Redesigning a minibinder for a liverwort SKP1 protein

The target was the SKP1 component POZ domain-containing protein from Marchantia polymorpha.

Target sequence: MDRKAADNNKTMDAEMKVNMVRLMSSDGEIFELEEEAASQSQAIKSLIETLGTDEPIQLPYVSRKILATMVRICKSKLESQNLLKRSNQKS

Starting minibinder: SPEEARRVVEEALARLREVRRNVSSREERRRRAIAILRAAFEALRRVARREGMEGEEREEPRDEVVIARYL

All structures and outcomes here were predicted rather than measured, and real binding may differ.

Round 1 combined R29Q and R38V in the binder's second helix, and ranked far worse than the starting design, which remained the template. R29 had hydrogen-bonded to the backbone of target T50, and R38 to target Y61. With both arginines shortened, the binder could not be placed reliably, though either substitution might have been responsible.

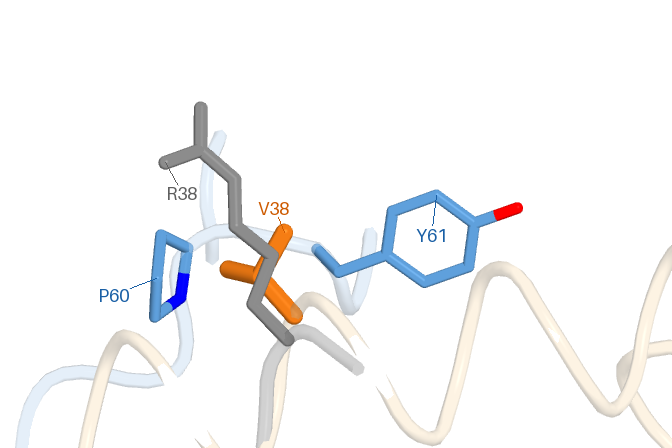
R38V near target P60 and Y61, with the old side chain in gray, the new one in orange and target residues in blue. In every panel, a dashed line is a polar contact in that particular model; the text counts only contacts that most of the models share.

Round 2 paired L13M with A33S and underperformed in silico. In the first helix, M13 kept the leucine's contact with target Q42, while the more polar S33 gave up target L51 and only grazed T50. Binder R26 lost its salt bridge to target D54, and R29 its hydrogen bond. Those losses may have mattered, but the pairing obscured their cause.

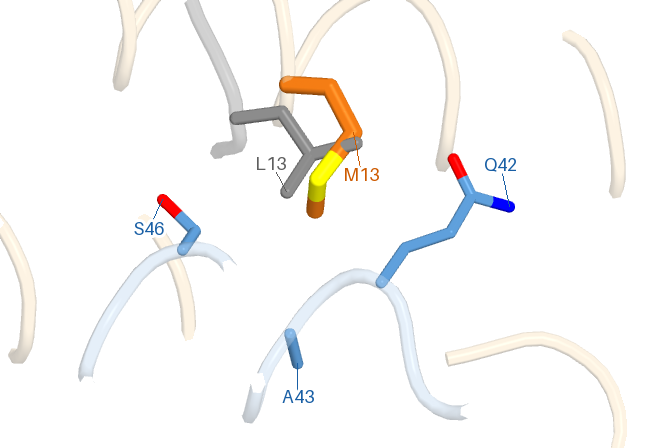
L13M beside target Q42, A43 and S46.

L16K, in round 3, ranked far worse. From the first helix, the leucine had rested against target S46 and L47, and the lysine variant had no dependable predicted pose. A charge was probably costly next to the hydrophobic L47.

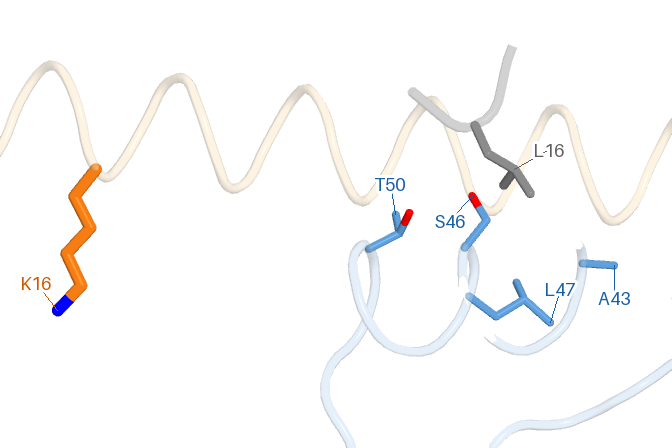
L16K laid onto the earlier design's pose, with target A43, S46, L47 and T50.

Round 4 brought L13W and R29K, which underperformed by a wide margin. The tryptophan touched target A43 as well as Q42, but binder L16 lost target S46. K29 kept the positive charge without the arginine's hydrogen bond to target T50. Extra bulk, the lost bond or both could have been to blame.

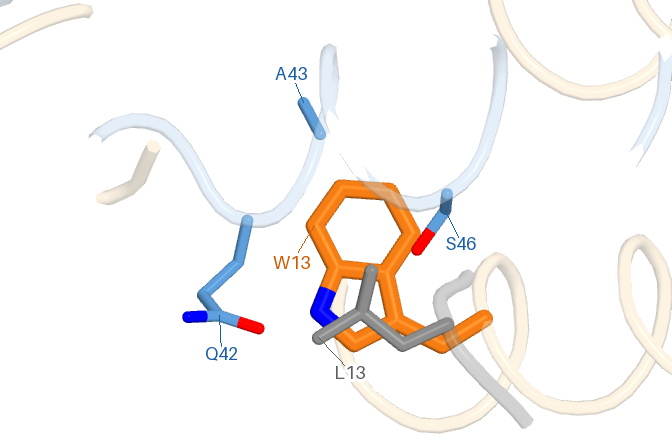
L13W with target Q42, A43 and S46.

In round 5, L16Q ranked worse. Glutamine still met target S46 but no longer L47, and binder F41 shifted from target V62 to Y61. Together with the lysine result, this suggested that position 16 needed a nonpolar side chain to cover L47.

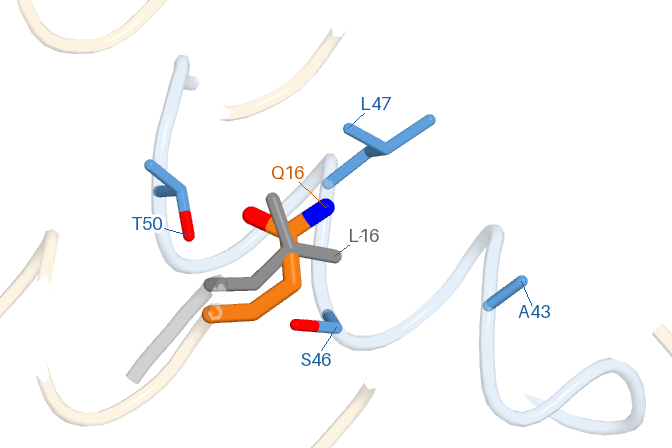
L16Q facing target A43, S46, L47 and T50.

R20N underperformed in round 6. The arginine, further along the first helix, had lain against target E49 and T50 and formed a salt bridge with E49. Short, neutral asparagine hardly reached E49, so the loss of length and charge was a likely explanation.

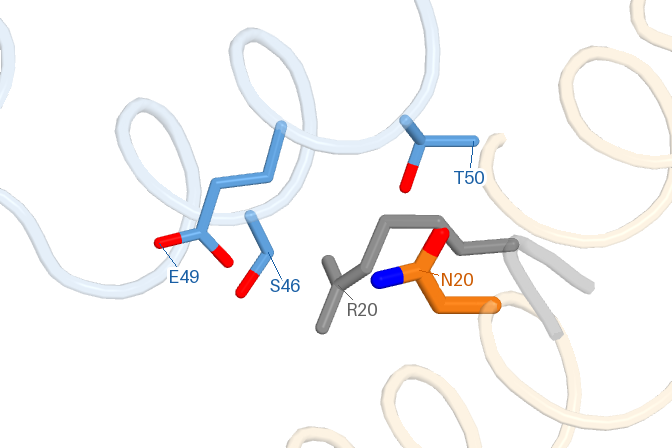
R20N near target S46, E49 and T50.

Round 7 tried I34T in the second helix, which outperformed the template and replaced it. Threonine kept the isoleucine's contact with target P60, and the gains came elsewhere: binder V19 met target T50, R20 hydrogen-bonded to it, and binder L37 reached target P60. The smaller side chain may have let the helices settle more closely.

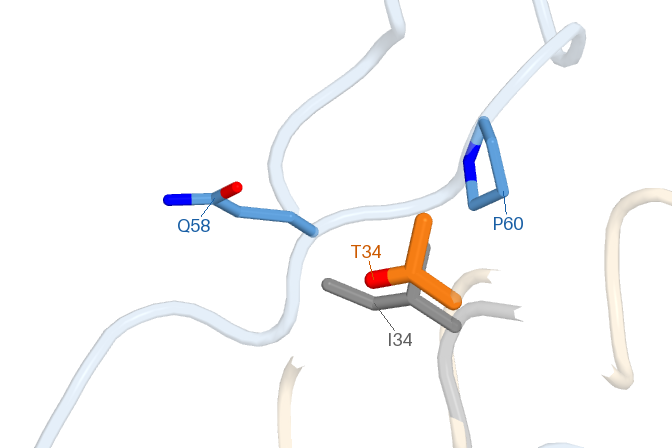
I34T beside target Q58 and P60.

L37M ranked better in round 8 and was carried forward too. Leucine had touched target L47, L59 and P60, whereas methionine spanned L47 and Y61. Binder T34 also reached Y61, and R20 added hydrogen bonds to target S46, although binder R30 lost a salt bridge to target E55 and binder E42 left Y61. The flexible, unbranched methionine perhaps fitted this largely hydrophobic patch more comfortably.

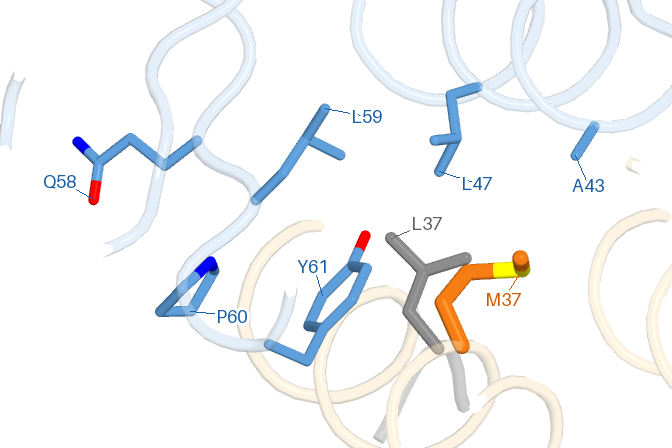
L37M among target A43, L47, Q58, L59, P60 and Y61.

Round 9 tested R20L, and it ranked worse than the updated template. Leucine preserved the packing against target E49 and T50, but could supply neither the salt bridge nor the side-chain hydrogen bonds to S46 and T50. Covering this polar surface was apparently not enough.

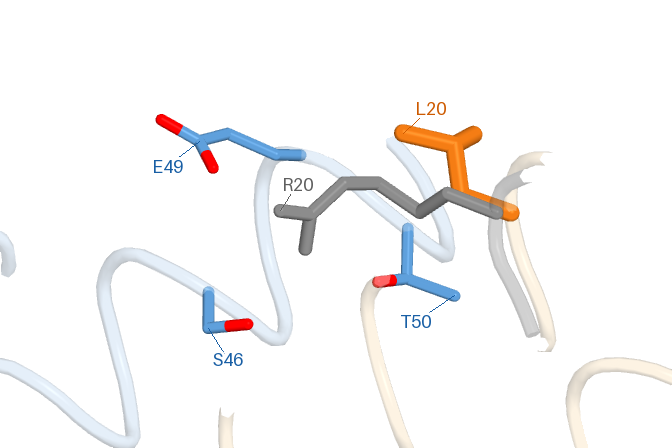
R20L with target S46, E49 and T50.

L13M, made alone in round 10, underperformed. Methionine touched target S46 in addition to Q42, while binder R20 lost its hydrogen bonds to target S46 and T50. Both methionine here and the earlier tryptophan may have been too large for a site that suited leucine.

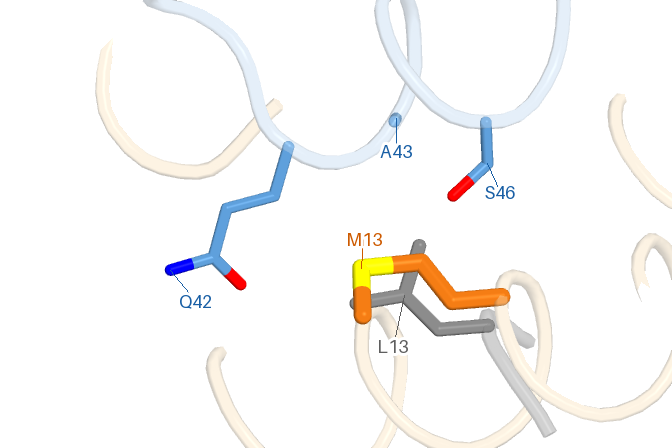
L13M next to target Q42, A43 and S46.

Round 11 made E64D in the third helix and ranked about level with the template, so it was not kept. The shorter aspartate held on to target I66 and let go of K65, suggesting that the K65 contact contributed little.

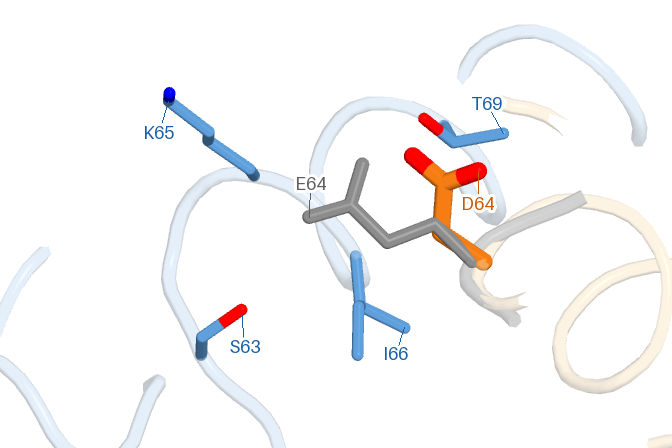
E64D near target S63, K65, I66 and T69.

P61G and I67V came together in round 12, left the ranking essentially unchanged and were set aside. Binder position 61, in a loop, had no consistent target contact as either residue. In the third helix, V67 only brushed target I66, where isoleucine had sat firmly, so that packing seemed to have some slack.

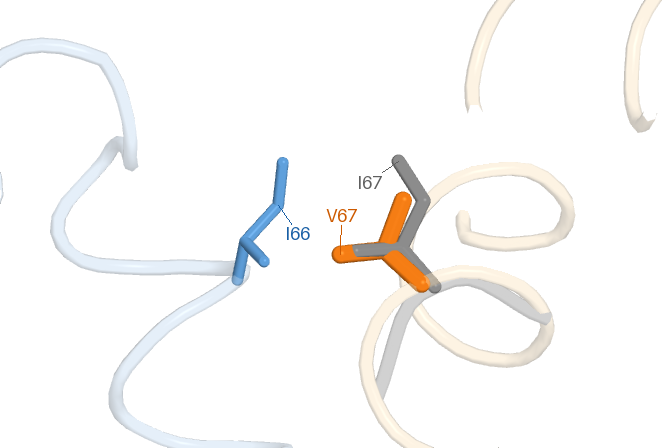
I67V opposite target I66.

With R20H in round 13, the design ranked worse. Histidine retained contact with target T50 but none of the arginine's polar bonds, and a new backbone hydrogen bond from binder L16 to T50 did not make up for it. Like asparagine and leucine, it lacked the salt bridge to target E49, pointing to a need for both reach and positive charge.

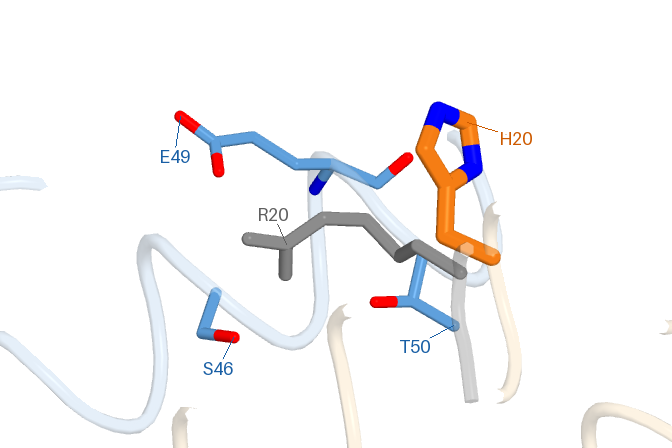
R20H alongside target S46, E49 and T50.

A68R, in round 14, performed on par with the template and was not adopted. In the third helix, alanine had nestled against target T69 and M70; arginine reached I73 instead, while binder I67 picked up target M70. Binder R20 lost its hydrogen bonds to target S46 and T50 without an evident net penalty, a reason not to overrate those bonds.

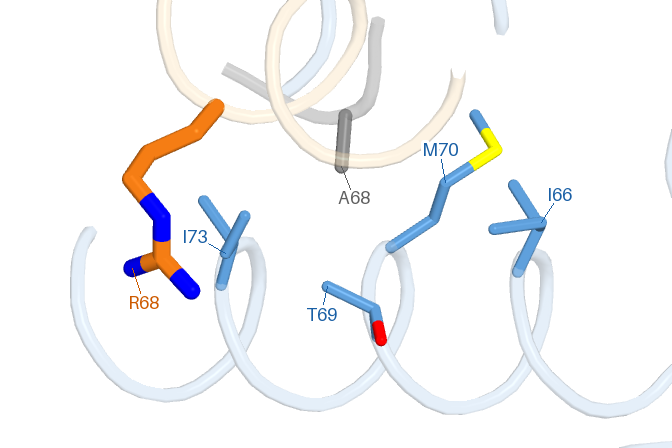
A68R with target I66, T69, M70 and I73.

Round 15 combined E4A and F41K, which outperformed the template in silico and became the new one. Position 4, in the first helix, made no lasting target contact before or after. In the second helix, F41 had leaned on target Y61 and V62, whereas K41 only skimmed Y61, and binder L71 lost backbone hydrogen bonds to target Q42 and A43. The contacts did not explain the gain, and neither substitution could be credited alone.

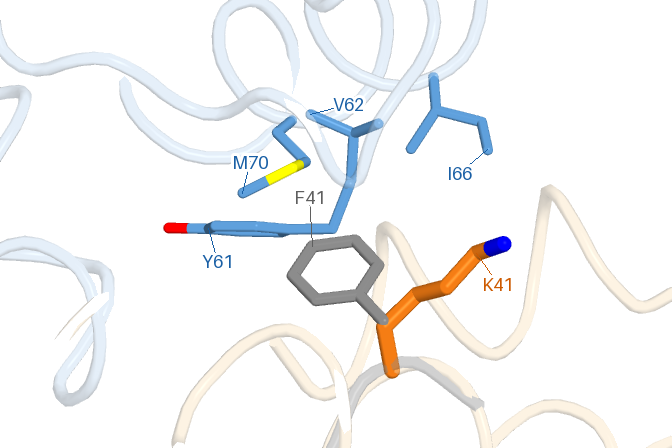
F41K near target Y61, V62, I66 and M70.

In round 16, E64N and V65E ranked much the same as the template and were not retained. N64 stayed against target I66 but lost the salt bridge that E64 by then made with target K65. Binder position 65 had no stable target contact either way. Again, the link to K65 looked dispensable.

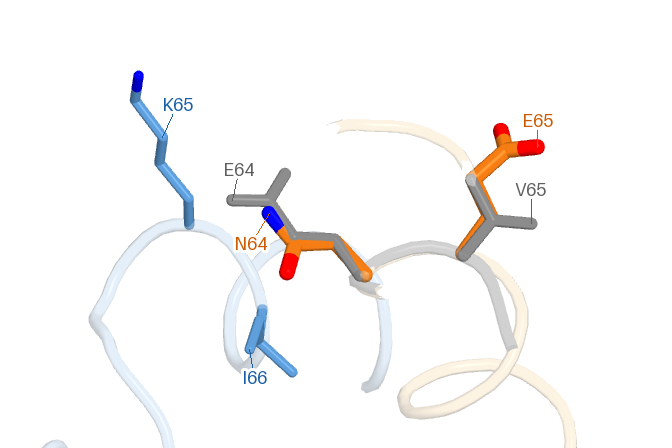
E64N and V65E with target K65 and I66.

The best design was the template from round 15, carrying E4A, I34T, L37M and F41K. It ranked far better than the start and had a confidently predicted interface.

Final sequence: SPEAARRVVEEALARLREVRRNVSSREERRRRATAIMRAAKEALRRVARREGMEGEEREEPRDEVVIARYL

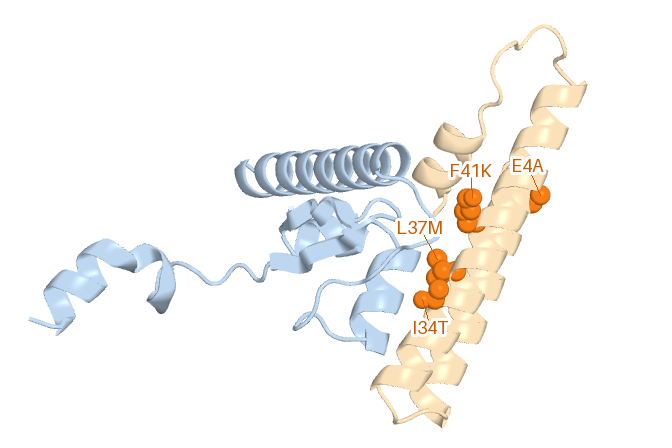
The final complex, with the target in pale blue, the binder in pale orange and side chains that differ from the start as orange spheres.

Against this target, the predictions favored a hydrophobic center with polar bonds beside it. In the binder's first helix, that meant leucine at 13 against target Q42, leucine at 16 over target S46 and L47, and arginine at 20 reaching target E49. They disfavored methionine at 13, polar or charged residues at 16, and shorter, neutral replacements at 20.

In the second helix, they preferred a compact threonine at 34 against target P60 and Y61, and a flexible methionine at 37 between target L47 and Y61. Binder R26 paired with target D54, R29 bonded to target T50, and R38 lay against target Y61. Keeping these arginines looked prudent, although none was tested alone, and an aromatic residue at 41 did not appear necessary. The third helix and terminal L71 covered target I66, T69, M70 and A43, but the substitutions tried at binder positions 64, 67 and 68 made little predicted difference.